The chemical problem at this site is how to grip a surface that mixes exposed hydrophobic side chains with charged groups and loop backbone. A binder has to cover the greasy parts while giving any polar group it buries a new partner. Here the target was a DNA-binding domain-containing protein from Micrococcaceae, and the binder was a 91-residue minibinder. Every structure and outcome below was computed by a predictive model, and none was measured.

Target sequence: MVNNGGGMIIYGMAEAGSMADHIESVTEWDESIEQRLRSWAYSLIQPPVHGLEFTLVAGEDAGQSRAVILNIPASPDTPHFVMQRGSIRAPRRYGSHTVDMNERDIEQAYRRRFEDRRTADVSLAQLMERTVLGIPRSSVWLVAAAQPTRPRPGYAGRIPRDIAQNILASLMSSNPFLVDRTGMENVGLNPRPGYRKWRSTEPSRGEIRGIVDVHDDGSVSLAVKAVEARDQTWNAATDVHVMDAQTLPAYLLQLIRAAADGLSVVGDFQVSISMVSPIAGHPIFIRTFDQGGHLHDRNDLAPIYDFQPVTALVESAGSEADALEIVRGLALDIMNQGGSSALGSVYLKGKV

Starting binder: MKEPLKVKKEFEEYLREVAERYVEYKKAGDKKKLVALKLEALKKVESNEYIDVNINWSRLYFLIEDGKAYVVIEVEDEDGNLYEAEKSVDV

This is the structural model for those sequences.
């Protein structure tokens, strides 16, 4: 089914002569069965299948049969292979039959996968460029964008304001990975309309310090002015606080998950994270602190003259532990460009 | 340039309560209650029952500054004029 654009499996349907006849109750279904099925799909199918959903359906009358629906989303990662009895197969649904993909079908699936990734890279770069154009040029800003691999279709129309507001509320209501110091604390909950998007800003006494966009296609973007340290050597035109550099990926992932849930977008997001200098050719410094709480001298830091956008394919679902590893990986790719591997600001908040 | 926003007296008392709840919820680290408080207060602003201009758009935010907690309301009227009101409590 994943090689065919997804599908549905119904457990508990009895047949009489090739026709569905009645529901045969699934009486011993529990969460352990779901975990075993997920585990088997994960171990037997390569690349892995994501977004499997189980729905229990019960009859209205006492003692009525019940069924379980397994929903299988379309996969952007075709072809998928099954390892069985020392062979590798790529099964595909063809009418009422299952037929293995031949060499040509496998080649076409790989060509489609690579073409889709190339097109997504160009589109993501354009979204990043538009995000950067909207930023004041007086200081360093951190910018990020994410596009779903399965965008919300055009016929779904404009996102209702209430839905955009709920996404923003969800973004701000819980974040298990963040240290409490962020530039995103006061993102507004009443977004303004924009071109095929909703925009919200974080105000601070007469200036904008943050921007969050939710696009009609399910894409998201954010931009944050780095929070200044109280230090006479701080230069807003070059300096980024180490905590802002490490926590931006966490806000991006939380925004992705809020948008995916609020817009019913499934699958992965292609992400990009960058820093924007106000003056071309000026270095960026990720300012770190010594054990006494004093800023390291810039002469002891690696200048960033050409920040390389950090890109990845990010799952919109998963456990908090999986989410933490994604965030730490992105934060590390940012910190390495400033010559550091330290990740002091990314951890599970409230862990006992 | 923002002008002072005129609000009804009972709404000034409400905003003081909001500022006090902000401090309480922030000290507790209860982000869900903070979001719910923002939505509650924003809904009351947008009802237009307590404010004497016709609201086209509004925003509400909190900040802590110099030992005080602030609730700030920004309002844009139908002509694009900007208004601001704030209320503070000691932290």
């Amino acid at each position: 089914m994943v090689n065919n654009g997804g599908g549905m499996i119904i457990y508990g349907m009895a047949e009489a002569g090739s026709m569905a006849d009645h529901i045969e109750s699934v009486t011993e279904w529990d969460e352990s069965i779901e975990q075993r099925l997920r585990s088997w799909a994960y171990s037997l199918i390569q690349p892995p299948v994501h977004g499997l959903e189980f729905t229990l359906v019960a009859g209205e009358d006492a003692g009525q049969s019940r069924a379980v629906i397994l929903n299988i989303p379309a996969s952007p990662d075709t072809p998928h292979f099954v390892m069985q009895r020392g062979s590798i197969r790529a099964p595909r649904r063809y009418g009422s039959h299952t037929v293995d993909m031949n060499e040509r079908d496998i080649e076409q699936a790989y060509r489609r996968r690579f073409e889709d990734r190339r097109t997504a890279d160009v589109s993501l770069a354009q979204l990043m460029e538009r995000t950067v154009l909207g930023i004041p040029r007086s200081s360093v800003w951190l910018v990020a964008a994410a596009q779903p691999t399965r965008p919300r279709p055009g016929y779904a129309g404009r996102i209702p304001r209430d839905i955009a507001q709920n996404i923003l509320a969800s973004l701000m209501s819980s974040n298990p990975f963040l240290v409490d110091r962020t530039g995103m604390e006061n993102v507004g909950l009443n977004p303004r309309p924009g071109y095929r998007k909703w925009r919200s800003t974080e105000p601070s006494r007469g200036e904008i310090r943050g921007i969050v966009d939710v696009h009609d296609d399910g894409s998201v973007s954010l931009a944050v002015k780095a929070v200044e340290a109280r230090d006479q050597t701080w230069n807003a035109a070059t300096d980024v606080h180490v905590m802002d550099a490490q926590t931006l990926p966490a806000y991006l992932l939380q925004l992705i998950r809020a948008a995916a849930d609020g817009l019913s977008v499934v699958g992965d997001f292609q992400v990009s994270i960058s820093m924007v200098s106000p003056i071309a050719g000026h270095p960026i410094f990720i300012r770190t602190f010594d054990q006494g709480g004093h800023l390291h001298d810039r002469n002891d830091l690696a200048p960033i003259y050409d920040f390389q956008p950090v890109t990845a394919l990010v799952e919109s679902a998963g456990s908090e532990a999986d989410a933490l590893e994604i965030v730490r990986g992105l934060a590390l790719d940012i910190m390495n460009q400033g010559g550091s591997s330290a990740l002091g600001s990314v951890y599970l908040k409230g862990k006992v | 340039m923002k002008e002072p926003l005129k609000v009804k007296k009972e709404f000034e008392e409400y905003l003081r309560e909001v500022a006090e709840r902000y401090v309480e919820y922030k000290k507790a680290g209860d982000k869900k209650k903070l979001v719910a408080l923002k939505l509650e207060a924003l809904k009351k602003v947008e009802s237009n029952e307590y404010i004497d201009v016709n609201i086209n758009w509004s925003r509400l935010y909190f900040l802590i500054e110099d030992g005080k907690a602030y609730v700030v309301i920004e309002v844009e009227d139908e002509d694009g004029n900007l208004y601001e009101a704030e209320k503070s409590v000691d932290v």

Each design was built on the best one so far, the incumbent, and compared with it. Residues mentioned with numbers up to 91 are the binder's, and those with higher numbers are the target's.

With V35->A/F62->L in place, the binder was predicted to fall far short of the starting design. V35 had rested against the target's A169, M172 and S173 from the second helix, while the backbone of F62, on the first strand, hydrogen-bonded to N186. The variant could not be placed reliably, so lost hydrophobic bulk is only a plausible explanation.

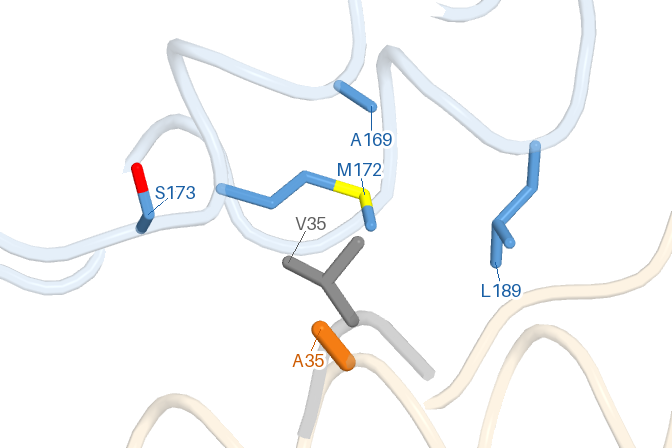
V35->A, with the old side chain in gray, the new one in orange and target residues A169, M172, S173 and L189 in blue. Dashes in these pictures mark polar contacts in a single prediction; the description keeps to bonds found in a majority of the models.

The E46->A/L63->Y/E65->Q variant was dropped, with far worse predicted binding. On the second helix, E46 had paired with R161 and hydrogen-bonded to N190. On the first strand, L63 had leaned on R205, and E65 had formed a salt bridge with it. No dependable complex emerged, perhaps because two target arginines lost acidic partners at once.

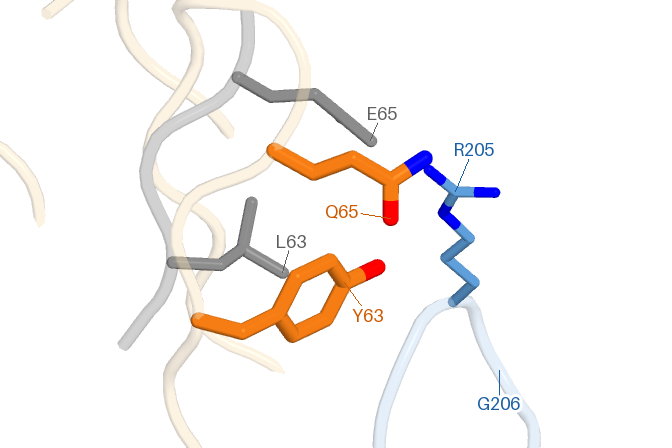
L63->Y/E65->Q beside target residues R205 and G206.

Following K38->R/L63->F, the modelled complex was much less stable. On the second helix, R38 kept the lysine's contact with L189 and added M172 and a salt bridge to E185, while F62 also reached L189. However, F63 gave up the leucine's hold on R205, L39 left Q165 and L189, and E46 lost its hydrogen bond to N190. The gains apparently did not cover the losses.

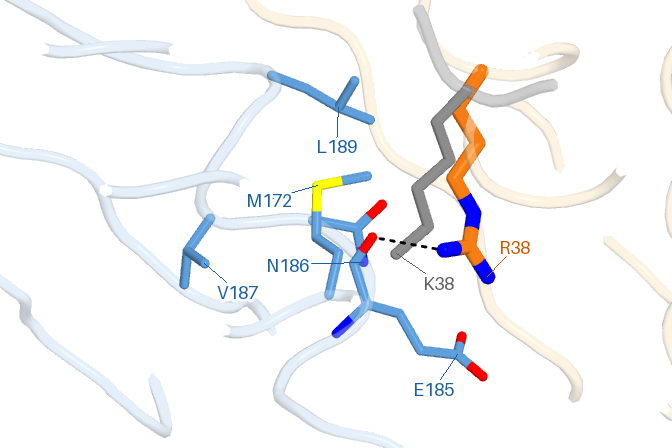
K38->R among target residues M172, E185, N186, V187 and L189.

The next design carried K31->V/S58->V, and predicted binding improved. On the second helix, position 31 traded contact with S173 for M172, a good chemical match for valine. Position 58 kept its backbone hydrogen bond to N190, and valine's preference for strands may have steadied it. Either mutation could have been responsible, and both went into the new incumbent, although F62 lost its bond to N186.

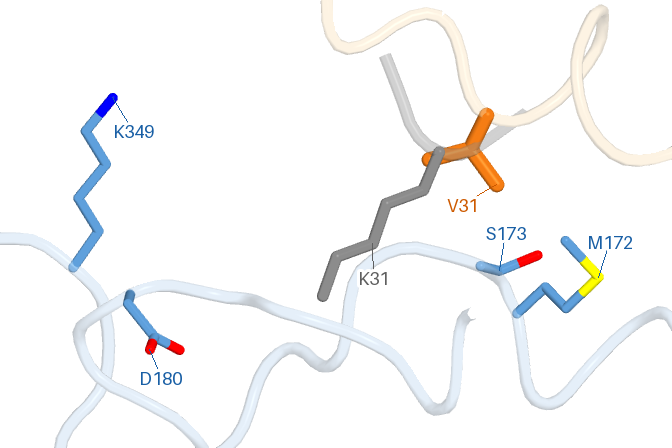
K31->V near target residues M172, S173 and D180.

In simulations of the complex, the L39->K/E65->R variant bound far less favorably than the incumbent. L39 had sat against Q165 and L189 from the second helix, whereas lysine only grazed N166 and A169. R65 put a positive charge beside R205 in place of a salt bridge, and L63 and E86 also lost hold of that arginine. Repulsion and poorer packing probably outweighed a new hydrogen bond from Y22 to E185.

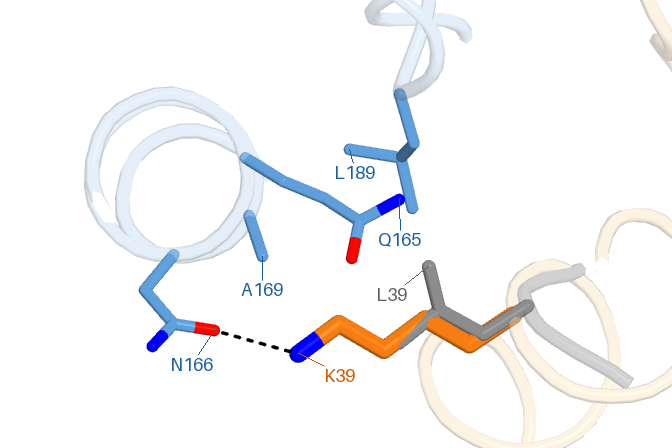
L39->K with target residues Q165, N166, A169 and L189.

With W57->Y/R59->W on its first strand, the binder outperformed the incumbent in the prediction, and both mutations were kept. Y57 preserved the hydrogen bond to N190's backbone and the contact with R192, and now also lay against N190. W59 bonded to T201 and covered P203, as arginine had. Elsewhere, K38 gained a salt bridge to E202, and Y61 reached S204 and the backbone of R205, suggesting that the binder had settled more snugly.

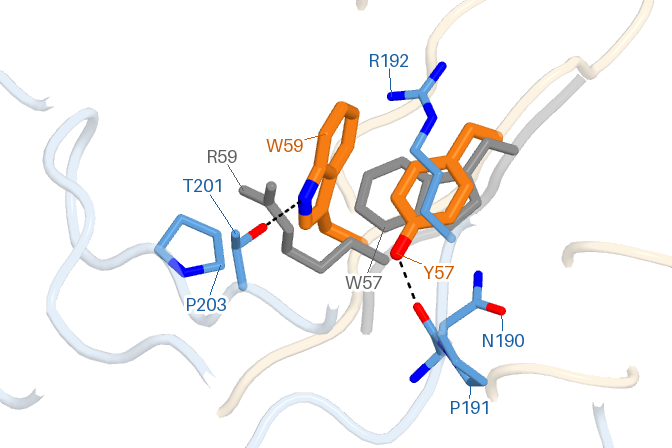
W57->Y/R59->W alongside target residues N190, R192, T201 and P203.

The K38->E/E46->A/F62->Y variant was discarded, as its computed binding was far worse. K38 had been touching L189, bonding to the backbone of V187 and pairing with E202, which a glutamate would be expected to repel. Alanine removed the acid facing R161, and F62 had supplied a backbone hydrogen bond to R209. With no trustworthy pose, the new contacts could not be read.

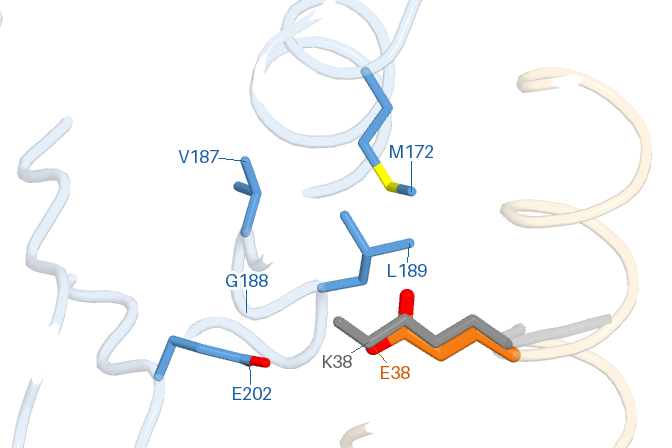
K38->E, laid onto the incumbent's pose, with target residues M172, V187, L189 and E202.

Following K38->A/E46->D/Y57->V, the complex was predicted to be much less stable. All three side chains became shorter, and no convincing arrangement was found. Alanine could not replace the lysine's pairing with E202, aspartate may have fallen short of R161, and valine offered less surface than tyrosine to N190 and R192.

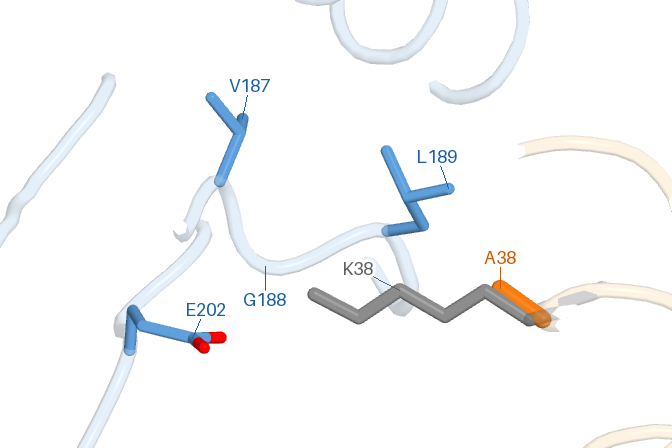
K38->A, superimposed on the incumbent's pose, with target residues V187, G188, L189 and E202.

Another design introduced V31->L/Y57->N/F62->Y, and the result was a steep decline in predicted binding. L31 met S173 and S174 instead of M172. N57 stayed against R192 but lost the tyrosine's hydrogen bond and packing at N190. Y62 merely brushed N186 and E202, and the backbone bond to R209 was gone. Several anchors seem to have loosened together.

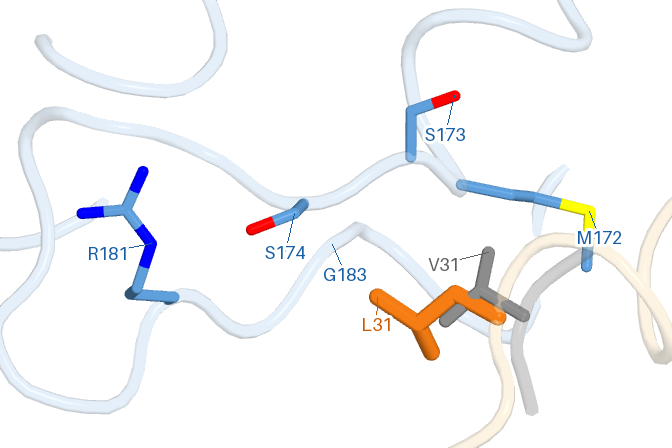
V31->L among target residues M172, S173, S174, R181 and G183.

When modelled with the target, the K38->V/E65->Q variant bound far less favorably than the incumbent. The mutations removed the charges behind two salt bridges, K38 to E202 and E65 to R205. The pose was too uncertain to inspect, but a reasonable inference is that at least one of those charges mattered.

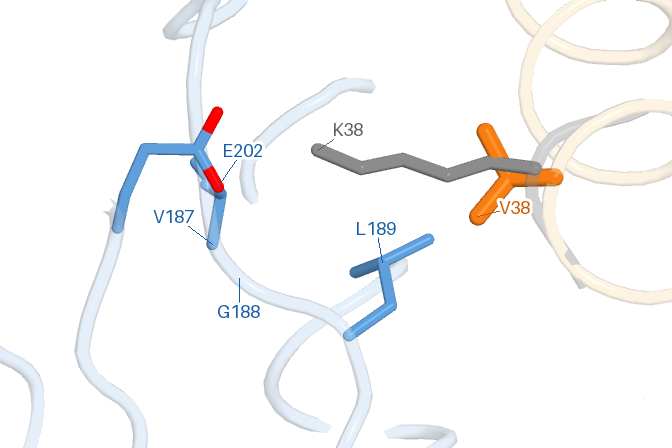
K38->V, overlaid on the incumbent's pose, beside target residues V187, G188, L189 and E202.

With Y57->W/W59->Q in place, the binder was predicted to underperform the incumbent. The restored W57 kept the hydrogen bond to N190 and the contact with R192, but no longer lay against N190. Q59 still touched P203 and bonded to T201, now at its backbone. The links from K38 to E202 and from F62 to R209 disappeared, hinting that the Y57 and W59 pair had helped position other contacts.

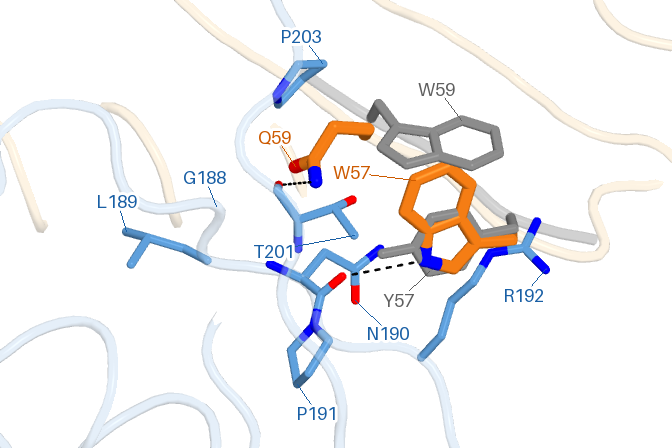
Y57->W/W59->Q with target residues N190, R192, T201 and P203.

The F62->T/E76->D variant was set aside, with much weaker predicted binding. On the second strand, D76 retained the glutamate's salt bridge to R192. T62 lost the backbone bond to R209 and only skimmed N186. Although V35 gained contact with A169, K38 let go of V187 and E202, and L63 left R205. That pattern points toward position 62, though the mutations were not tested separately.

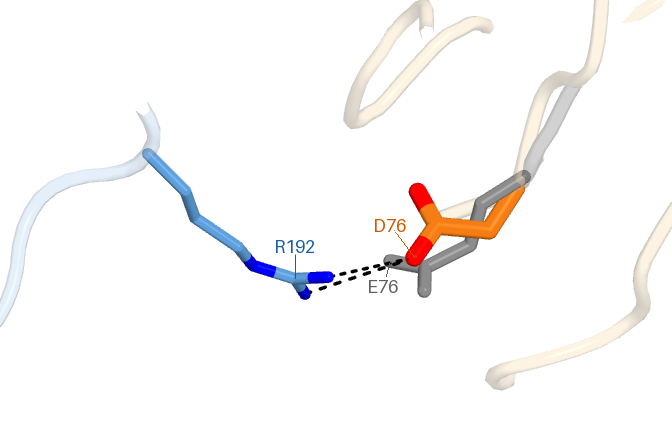
E76->D beside target residue R192.

Following E46->S/E65->D, the computed complex was less stable. D65 still paired with R205, but S46 made no lasting contact where glutamate had engaged R161 and N190. The missing acid at 46 is the simpler explanation, although shortening the one at 65 may also have had a cost.

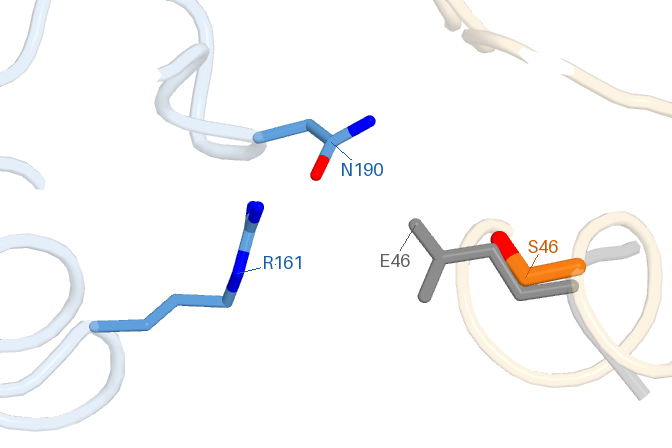
E46->S with target residues R161 and N190.

The binder then received G29->N/V31->R/V35->I, and predicted binding improved, so all three were carried forward. In a loop, N29 lightly touched D180, R181 and T182, where glycine had no steady partner. Whereas V31 had simply rested on M172, R31 hydrogen-bonded to the backbones of M172 and G183, lay along S173 and S174, and formed a salt bridge with E185. I35 extended the valine's coverage from M172 to A169 and S173, and K38 also reached M172. Both the polar network and the fuller packing could have contributed.

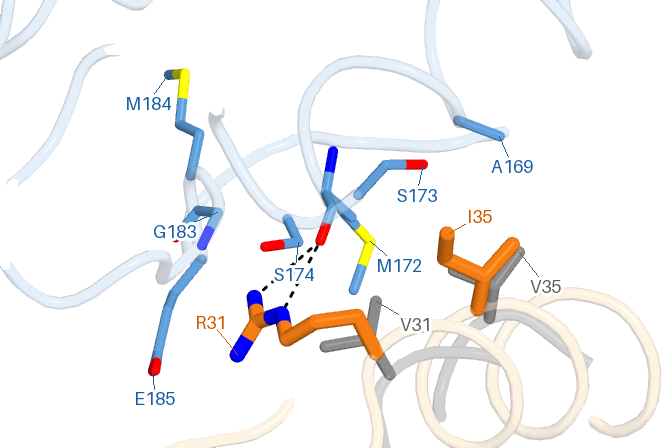
V31->R/V35->I among target residues A169, M172, S173, S174, G183 and E185.

That design was the best overall, with a confidently modelled interface and far better predicted binding than the start. Relative to the starting binder, it carried G29->N/K31->R/V35->I/W57->Y/S58->V/R59->W.

Final binder: MKEPLKVKKEFEEYLREVAERYVEYKKANDRKKLIALKLEALKKVESNEYIDVNINYVWLYFLIEDGKAYVVIEVEDEDGNLYEAEKSVDV

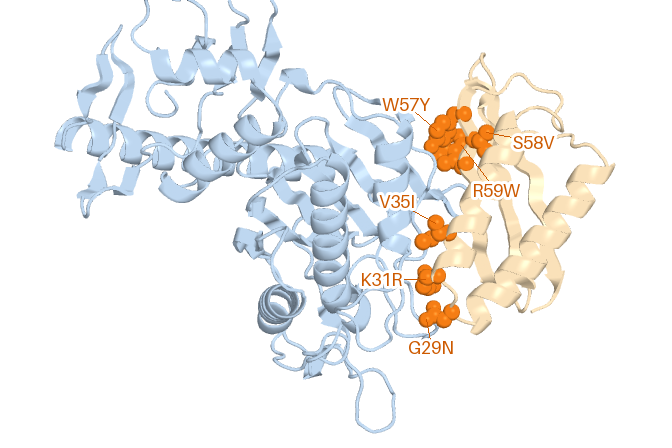
The whole final complex, with the target in pale blue, the binder in pale orange and side chains that differ from the start as orange spheres.

For this target, the predictions favored a helix and a strand that combined hydrophobic packing with complementary charges. On the helix, that meant aliphatic side chains at 35 and 39 for the target's A169, M172 and L189, arginine at 31 for E185 and nearby backbone, lysine at 38 for E202, and glutamate at 46 for R161. On the strand, they favored tyrosine at 57, valine at 58 and tryptophan at 59 along N190, R192, T201 and P203, with Y61 and F62 retained. They also favored leucine at 63 against R205, acids at 65 and 86 for that same arginine, and an acid at 76 for R192.

The things to avoid, by these predictions, were neutralizing or reversing those paired charges, putting lysine at 39, shrinking 35 or 57, and placing an aromatic ring at 63. Every design that replaced K38, E46, F62 or E65 fared worse, even when the swap was conservative. Since mutations always came in groups, each single-position preference remains an inference.